Interviewer: The target is a cadherin domain of human Protocadherin Fat 4: GSSHYQAGVPEDAVVGSSVLQVAAADADEGTNADIRYRLQDEGTPFQMDPETGLITVREPLDFEARRQYSLTVQAMDRGVPSLTGRAEALIQLLDVNDNDPVV

The starting antibody Fv is: VH: QVQLVQSGAEVKKPGASVKVSCKAFGYTFTDSFIHWVRQAPGQGLEWVGWIIPILGNTNYAQKFQGRVTMTRDTSISTAYMELSRLRSDDTAVYYCARQHNQFPPLDIWGQGTMVTVSS VL: DIQMTQSPSSVSASVGDRVTIACRASESIRDNLNWYQQRPGKAPQLLIYAADDLESGVPSRFSGSGSGTDFTLTINSLQPEDFATYYCQQARLTPWTFGGGTKLEIK

Predicted structure:
């Protein structure tokens, strides 16, 4: 199957905060020069750098509105018809207003 | 050797609480999630929830919301699950299991802790 | 919540047989499907993740297949140590849910 990633991100993470690095360990960096990354999912508060595979926060997060995102990442070889690598990313939003403080 | 070692079996009366411990060895405790899964005698596996040790954040299955509290002590690499207002149908083996951030979930399991609630 | 249905609930087979266990998700989980083996009196152990990837140290007689909603665990050439209960589990969205289990009995 595909590579699977999971990360937690606080709901108060600022726009631009790093969430998850995809594909840094998938292949030799020298052979990946033509790989382009994108998120298949629309309408999420995340964005993906098409050259590096880094997922970052694009919009303010709201734990009360949505607590998790199950995202599909495509790694596409330019000039090759569509079938490339895929990865799964499960992003858990973390409630910063938790009533149970850290003990 | 990577392992999770749990506290011993417990016998409780209905209405009581139980707190099970899960100590991690052989890896960096704060680099993972700890999940709790239970199994009633002769039954299948049921997910209870998770805790993120580095941050302390938790997520509980709806069935246990309001009765379960998961905590940890990072200084001794130990996670805890407390279940309150016990009933006879809480009798089960309770497992902790590690989820690595970049690898398949639940790759290392504790040996299990039998909790018996006498009716 | 995503419900997982396993079949059969139990199966009896002989050493050397091929056994297939099915798992169906109530909605697409793409390839977010894991398989666990639980020997009597022991904790579950991860066998297969991402639908078809073998965990380190798992014998090659085990294989997984499927995507979307329909998944299969296959054990080729059963061995006596394969007597156990097998569970599928979806890892697409919390709460994570398990199939009801399949008990494999060796004749």
């Amino acid at each position: 199957g595909s590579s699977h990633y999971q990360a937690g991100v606080p709901e108060d993470a600022v726009v631009g905060s790093s969430v998850l690095q995809v594909a840094a360990a998938d292949a030799d960096e020298g052979t990946n020069a033509d790989i382009r990354y994108r998120l298949q999912d629309e309408g999420t508060p995340f964005q993906m750098d098409p050259e590096t595979g880094l997922i970052t926060v694009r919009e303010p997060l709201d734990f009360e509105a949505r607590r998790q995102y199950s995202l599909t990442v495509q790694a596409m070889d330019r000039g090759v018809p569509s079938l490339t690598g895929r990865a799964e990313a499960l992003i858990q939003l973390l409630d910063v207003n938790d009533n149970d403080p850290v003990v | 050797q990577v392992q999770l070692v749990q506290s011993g079996a417990e016998v409780k009366k209905p209405g009581a609480s139980v707190k099970v411990s899960c100590k991690a060895f052989g890896y960096t405790f704060t680099d993972s999630f700890i999940h709790w899964v239970r199994q009633a005698p002769g039954q299948g596996l049921e997910w209870v929830g998770w805790i993120i040790p580095i941050l302390g954040n938790t997520n509980y299955a709806q069935k246990f919301q309001g009765r379960v509290t998961m905590t940890r002590d990072t200084s001794i690499s130990t996670a805890y699950m407390e279940l309150s207002r016990l009933r006879s149908d809480d009798t089960a083996v309770y497992y902790c299991a590690r989820q690595h951030n970049q690898f398949p979930p639940l790759d290392i399991w504790g040996q299990g802790t039998m909790v018996t609630v006498s009716s | 919540d995503i419900q997982m249905t396993q079949s059969p609930s139990s199966v009896s087979a002989s050493v050397g047989d091929r056994v297939t266990i099915a798992c169906r998700a109530s909605e697409s989980i793409r390839d977010n499907l894991n398989w666990y083996q639980q020997r009597p009196g022991k904790a579950p152990q991860l066998l297969i993740y991402a639908a078809d990837d073998l965990e380190s140290g798992v014998p090659s007689r085990f294989s997984g297949s499927g995507s979307g909603t329909d998944f299969t665990l296959t054990i080729n050439s059963l061995q006596p140590e394969d007597f156990a209960t097998y569970y599928c589990q979806q890892a697409r969205l919390t709460p994570w849910t398990f199939g009801g289990g399949t008990k494999l009995e060796i004749k």

Where do they meet?

Designer: Mainly along the target's N-terminal residues, Gly1 to Gln6, and the strands carrying Gln68 to Thr72 and Glu88 to Leu94. Numbering is sequential along each chain. I call antibody residues heavy or light; all others are the target's. Every structure and outcome here is a computed prediction, untested by experiment.

Interviewer: What does light T94Y do?

Designer: Light Thr94, in CDR-L3, hydrogen-bonds to Gln68 through its side chain and backbone. With tyrosine, the modelled interaction gets much stronger. The backbone bond stays, while the new side chain lies against Gln6 and Leu90 and hydrogen-bonds to Gln6, so its longer reach probably helps. This becomes the reference, the design that further edits build on.

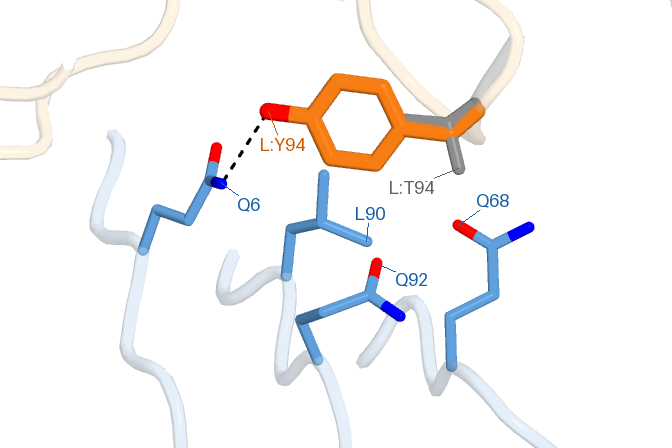
Light T94Y, with the old side chain gray, the new one orange, and target Gln6, Gln68, Leu90 and Gln92 blue. These views use one predicted model apiece and draw its polar contacts as dashes; some don't hold up in repeat predictions, and the text doesn't count them.

Interviewer: And heavy F33H?

Designer: Heavy Phe33, in CDR-H1, rests against Gln6. Histidine is predicted to impair binding severely, and no reliable pose emerges. A smaller, more polar ring may cover this strand poorly.

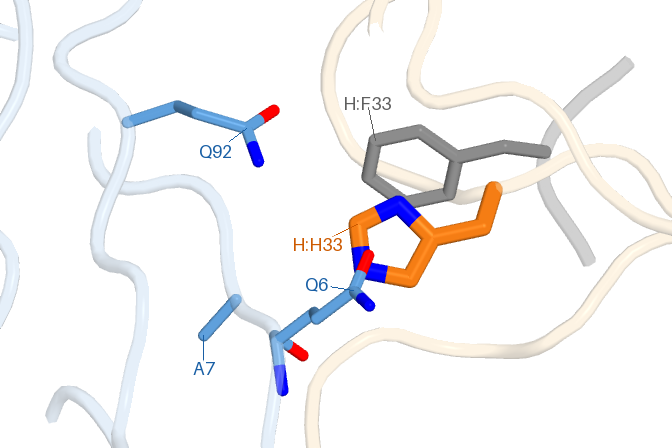
Heavy F33H beside target Gln6, Ala7 and Gln92.

Interviewer: What about heavy L55N and G56K with light Y94T?

Designer: In CDR-H2, heavy Leu55 grazes Leu94 and heavy Gly56 has no steady partner; light Tyr94 spans Gln6, Gln68 and Leu90. The trio underperforms badly in silico, leaving its placement uncertain. Losing the tyrosine is a plausible cause, though the edits aren't separated.

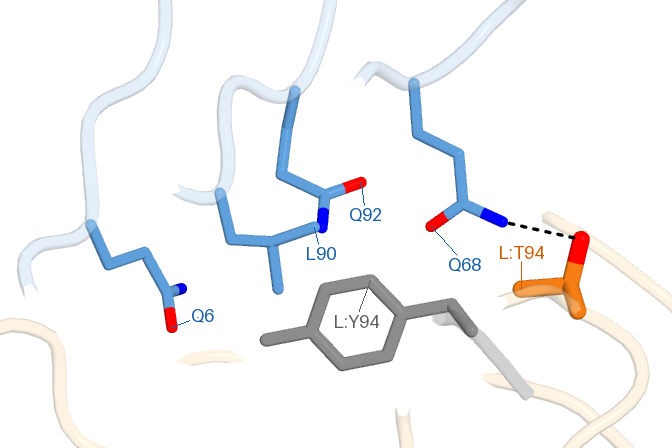
Light Y94T near target Gln6, Gln68 and Leu90.

Interviewer: And heavy L55V alone?

Designer: That shortens the leucine at the edge of Leu94. Predicted binding is about the same, so the reference stays. Valine only brushes Leu94 and Asp100, suggesting neither side chain contributes much.

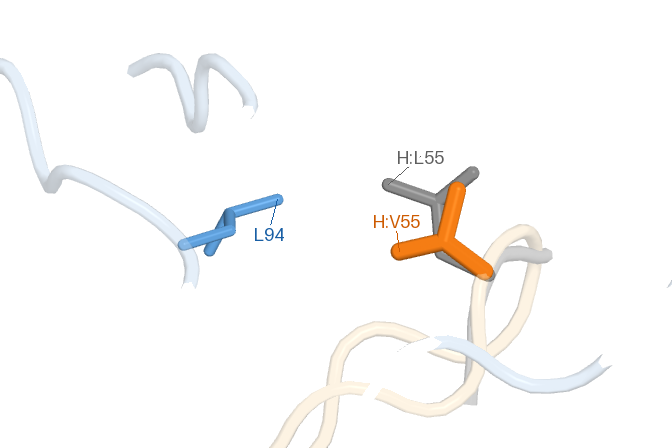
Heavy L55V beside target Leu94.

Interviewer: What happens with heavy F33W?

Designer: Replacing the phenylalanine over Gln6 is predicted to improve binding. Tryptophan extends across Gln6, Ala7 and Gly8, where the small target residues probably let a broad ring settle near the backbone. It joins light Tyr94 in the reference.

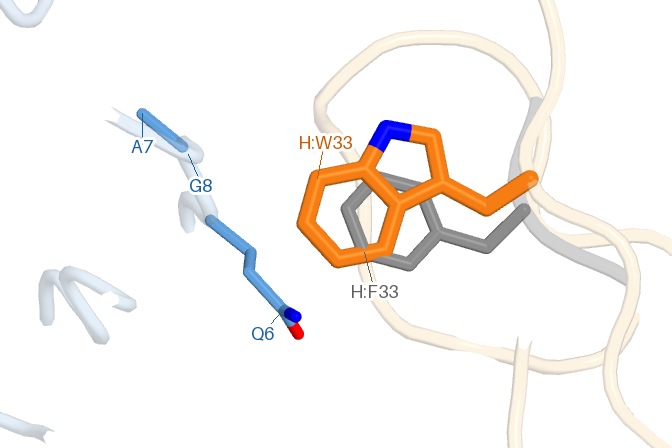
Heavy F33W beside target Gln6, Ala7 and Gly8.

Interviewer: How about heavy Q102H with light N32I and A50L?

Designer: Heavy Gln102, in CDR-H3, pairs backbones with Gln6 and touches Leu20. Light Asn32 hydrogen-bonds to His4 and Glu88, and light Ala50 meets Gly1 and His4. The modelled interaction gets weaker. Heavy His102 touches Tyr5, light Ile32 keeps its neighbours without the hydrogen bonds, and light Leu50 lies along Ser2 to His4. Light Asp31 and Asp52 also lose bonds to the N-terminal segment, so a disrupted polar network may be responsible.

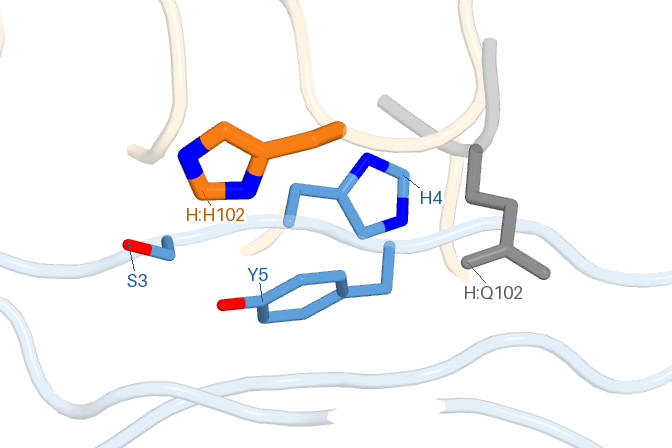
Heavy Q102H near target Ser3, His4 and Tyr5, with the old binder laid onto the new pose.

Interviewer: And heavy W33F and P104A with light R92F?

Designer: Heavy Trp33 covers Gln6 to Gly8, heavy Pro104 sits against His4 and Tyr5, and light Arg92 hydrogen-bonds to Ser70. These edits are predicted to diminish binding sharply. There is no dependable pose, but smaller packing surfaces and a missing hydrogen-bond donor could all contribute.

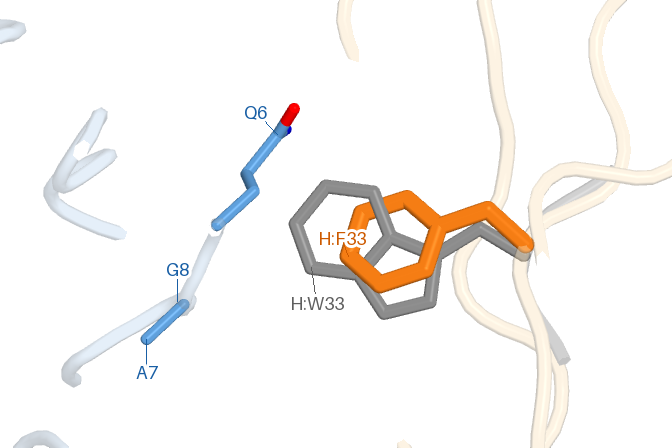
Heavy W33F near target Gln6, Ala7 and Gly8, with the variant laid onto the earlier pose.

Interviewer: What of light D52N, Y94T and W96V?

Designer: Light Asp52 bonds to the Gly1 backbone, light Tyr94 reaches Gln6 and Leu90, and light Trp96 skims that same pair. The variant underperforms heavily in silico and cannot be placed with confidence. Removing both CDR-L3 aromatics may leave that patch uncovered.

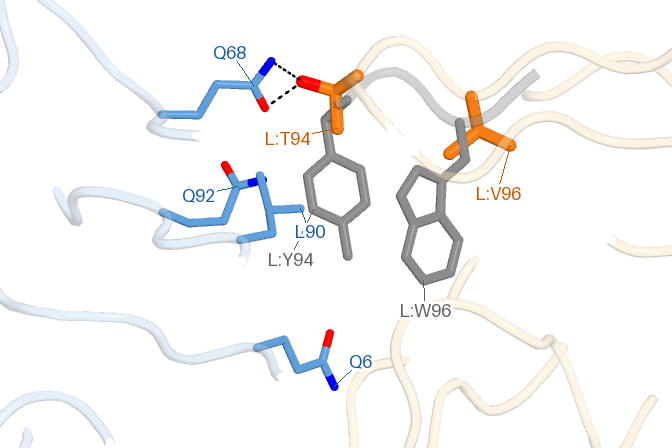
Light Y94T and W96V near target Gln6, Gln68 and Leu90.

Interviewer: What does heavy N101Q change?

Designer: Heavy Asn101 has no consistent contact in the reference. Predicted binding holds level, and the edit isn't kept. Heavy Gln101 pairs backbones with Gln6 as heavy Gln102 gives up that bond, which looks like an even trade.

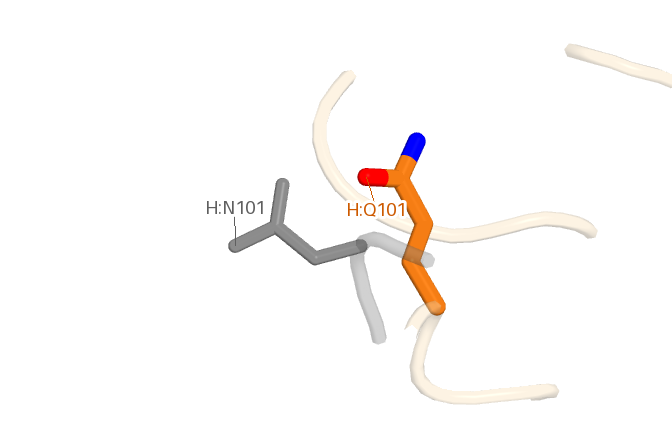
Heavy N101Q, with no target residue close enough to be drawn.

Interviewer: And heavy W33F, F103K and P104R?

Designer: Heavy Trp33 and Pro104 together cover His4 to Gly8, while heavy Phe103 just reaches His4. The modelled interaction gets far weaker, with no trustworthy pose. Shrinking the ring may cost packing, and two long cations, one replacing a rigid proline, may unsettle CDR-H3.

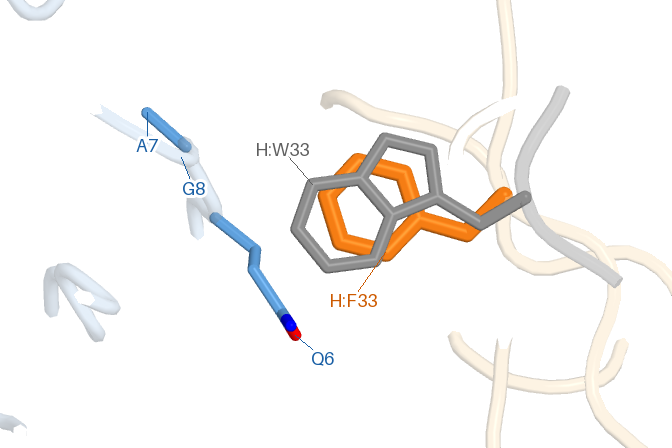
Heavy W33F beside target Gln6, Ala7 and Gly8.

Interviewer: What about heavy F103H by itself?

Designer: The phenylalanine makes only glancing contact with His4. The variant performs about equally in silico, leaving the reference unchanged. Histidine's contact is just as faint, so neither ring seems to grip the target.

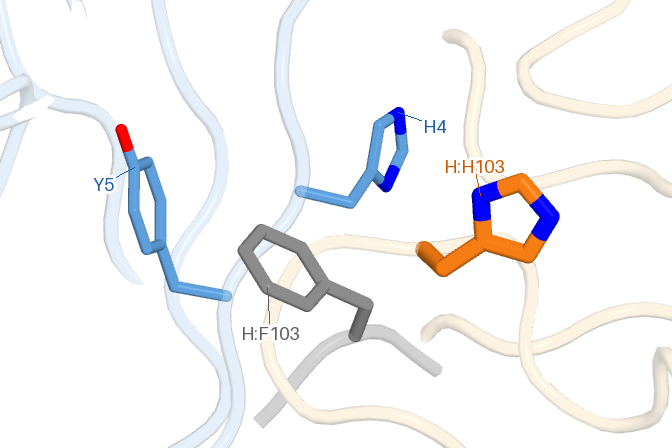
Heavy F103H near target His4 and Tyr5.

Interviewer: How does heavy P104L fare with light A50H and Y94L?

Designer: Heavy Pro104 contacts His4 and Tyr5, light Ala50 contacts Gly1 and His4, and light Tyr94 bridges Gln6 and Leu90. The combination is predicted to impair binding greatly. No pose is convincing, so crowding near His4 and loss of the tyrosine's hydrogen bond are only possibilities.

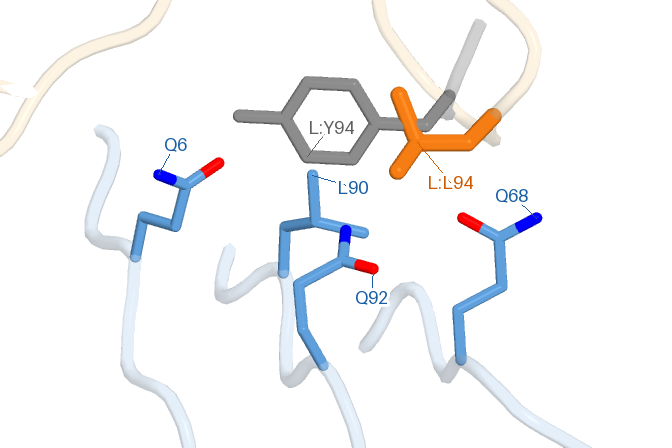
Light Y94L near target Gln6, Gln68 and Leu90.

Interviewer: And light A50I alone?

Designer: Light Ala50, in CDR-L2, nestles against Gly1 and His4 and pairs backbones with Gly1. With isoleucine, the modelled interaction gets much weaker. It touches His4 but loses Gly1, and light Asp31 loses its bond to the Ser2 backbone. The branched bulk probably displaces the target's N-terminus, consistent with the leucine and histidine trials here.

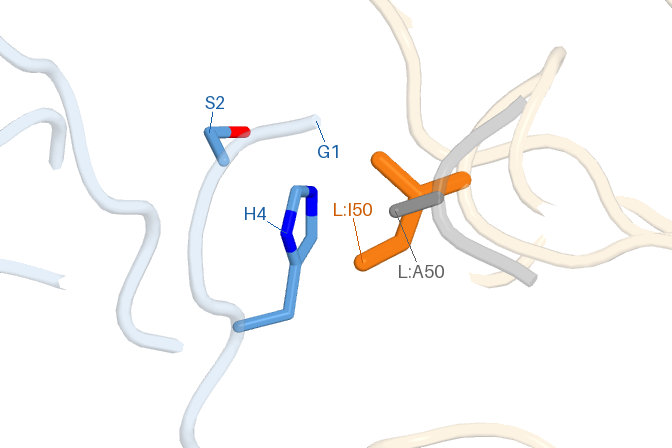
Light A50I beside target Gly1, Ser2 and His4.

Interviewer: What about heavy W33F and Q102F with light R30K?

Designer: Heavy Trp33 covers Gln6 to Gly8, and heavy Gln102 meets Gln6 and Leu20. Light Arg30, in CDR-L1, hydrogen-bonds to Ser70 and Thr72 and forms a salt bridge with Glu88. This trial is predicted to diminish binding steeply. Heavy Phe33 keeps only Gln6, and heavy Phe102 hardly reaches His4 and Tyr5. Light Lys30 retains Thr72 and the salt bridge but loses Ser70, perhaps because it lacks arginine's spread of donors. Any of these losses could matter.

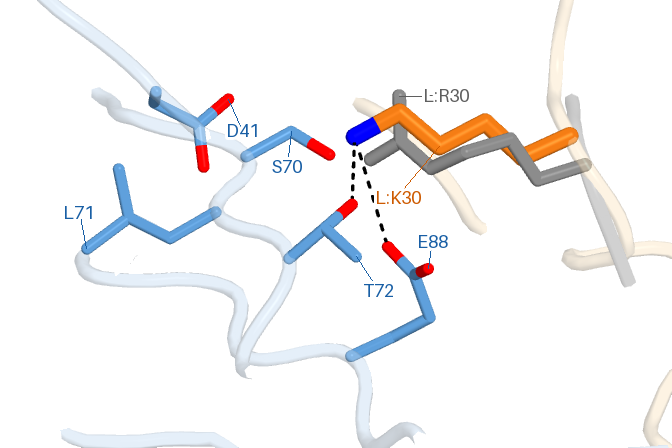
Light R30K near target Ser70, Thr72 and Glu88.

Interviewer: And heavy Q99S and Q102N with light R92H?

Designer: Heavy Gln99 grazes Gln6, heavy Gln102 bonds to the Gln6 backbone, and light Arg92 bonds to Ser70. The variant outperforms the reference in silico and replaces it. Heavy Ser99 hydrogen-bonds to Gln6, heavy Asn102 rests on Tyr5, and light His92 holds Ser70 through both side chain and backbone. The backbones of heavy His100 and Asn101 now bond to Gln6 too, although some light-chain packing is lost. Shorter side chains may let CDR-H3 fit the strand better, but the credit belongs to all three edits together.

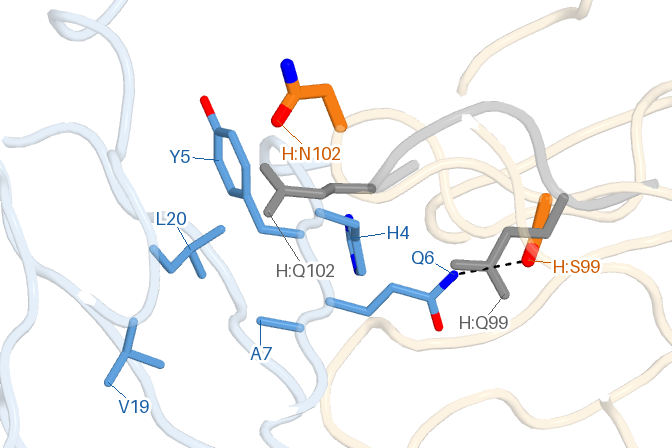
Heavy Q102N and Q99S near target Tyr5, Gln6 and Leu20.

Interviewer: What happens with heavy W33S, N57W and H100Q?

Designer: Heavy Trp33 now covers Gln6, Ala7 and Gln92. Heavy Asn57 touches Leu94 and bonds to the Asp95 backbone, and heavy His100 bonds to Gln6. The set underperforms by a wide margin in silico. Heavy Ser33 and Gln100 scarcely meet Gln6, while heavy Trp57 lies against Pro10 and Leu94 without the Asp95 bond. The new packing apparently cannot repay those losses.

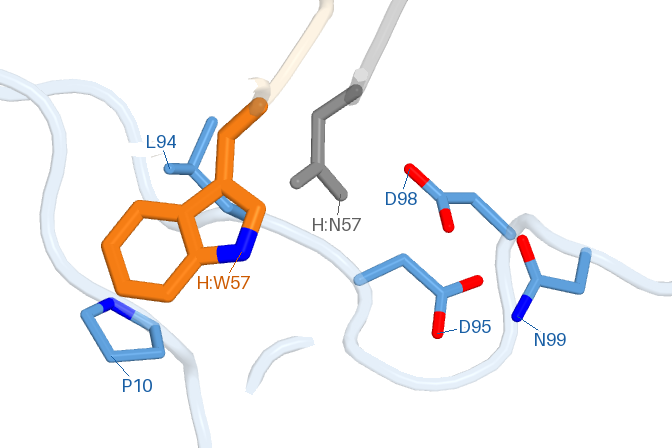
Heavy N57W near target Pro10, Leu94 and Asp95.

Interviewer: And heavy L55Y and N102Y with light D53G?

Designer: Heavy Leu55 brushes Leu94 and Asn99, heavy Asn102 touches Tyr5, and light Asp53 bonds to the Gly1 backbone. The modelled interaction is essentially unchanged, so the reference stands. Heavy Tyr55 contacts Pro10 and Leu94, and heavy Tyr102 contacts Tyr5 and Leu20, but light Gly53 has no steady partner. Added packing may offset a looser hold on Gly1.

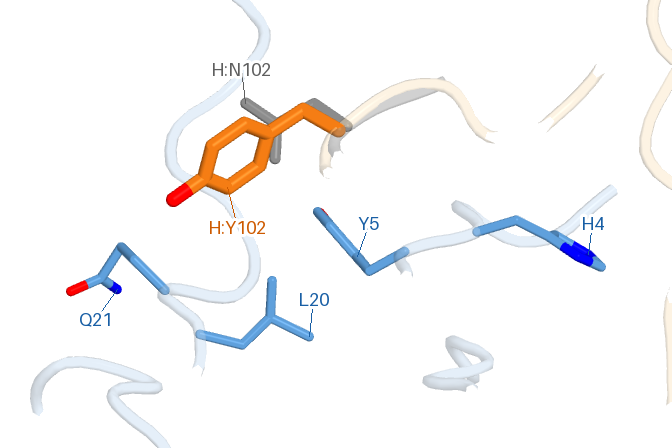
Heavy N102Y near target His4, Tyr5 and Leu20.

Interviewer: Which design comes out best overall?

Designer: The one carrying heavy F33W, Q99S and Q102N with light R92H and T94Y. It is predicted to bind far better than the start, with a confidently modelled interface. Its sequence is: VH: QVQLVQSGAEVKKPGASVKVSCKAFGYTFTDSWIHWVRQAPGQGLEWVGWIIPILGNTNYAQKFQGRVTMTRDTSISTAYMELSRLRSDDTAVYYCARSHNNFPPLDIWGQGTMVTVSS VL: DIQMTQSPSSVSASVGDRVTIACRASESIRDNLNWYQQRPGKAPQLLIYAADDLESGVPSRFSGSGSGTDFTLTINSLQPEDFATYYCQQAHLYPWTFGGGTKLEIK

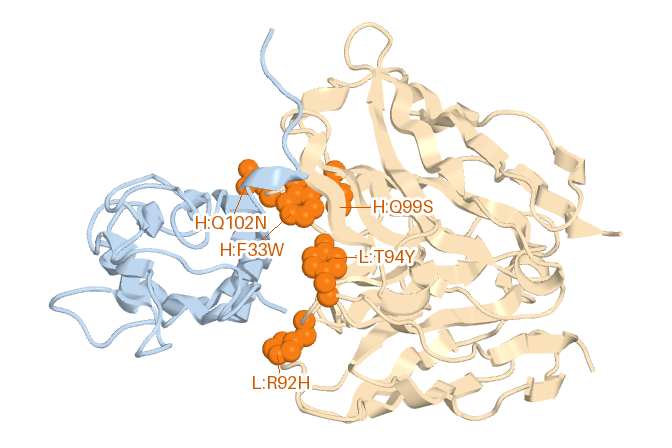
The whole final complex, target pale blue and binder pale orange, with side chains that differ from the start as orange spheres.

Interviewer: So what does this target want from a binder?

Designer: The predictions favor surrounding Gln6 with aromatic rings and hydrogen bonds. Single edits support tryptophan at heavy 33 and tyrosine at light 94, which also reaches Leu90 and Gln92. Short polar residues at heavy 99 and 102 with histidine at light 92 are favored as a group. Light 50 does best small, as alanine beside Gly1.

With less direct evidence, they favor keeping heavy Pro104 against His4 and Tyr5, light Arg30 and Asn32 as polar partners for Glu88, and heavy Asn57 by Leu94 and Asp95. Heavy 55, 101 and 103 tolerate the single edits tried, without gain. The predictions argue against shrinking heavy 33, removing the ring at light 94, or adding bulk at light 50.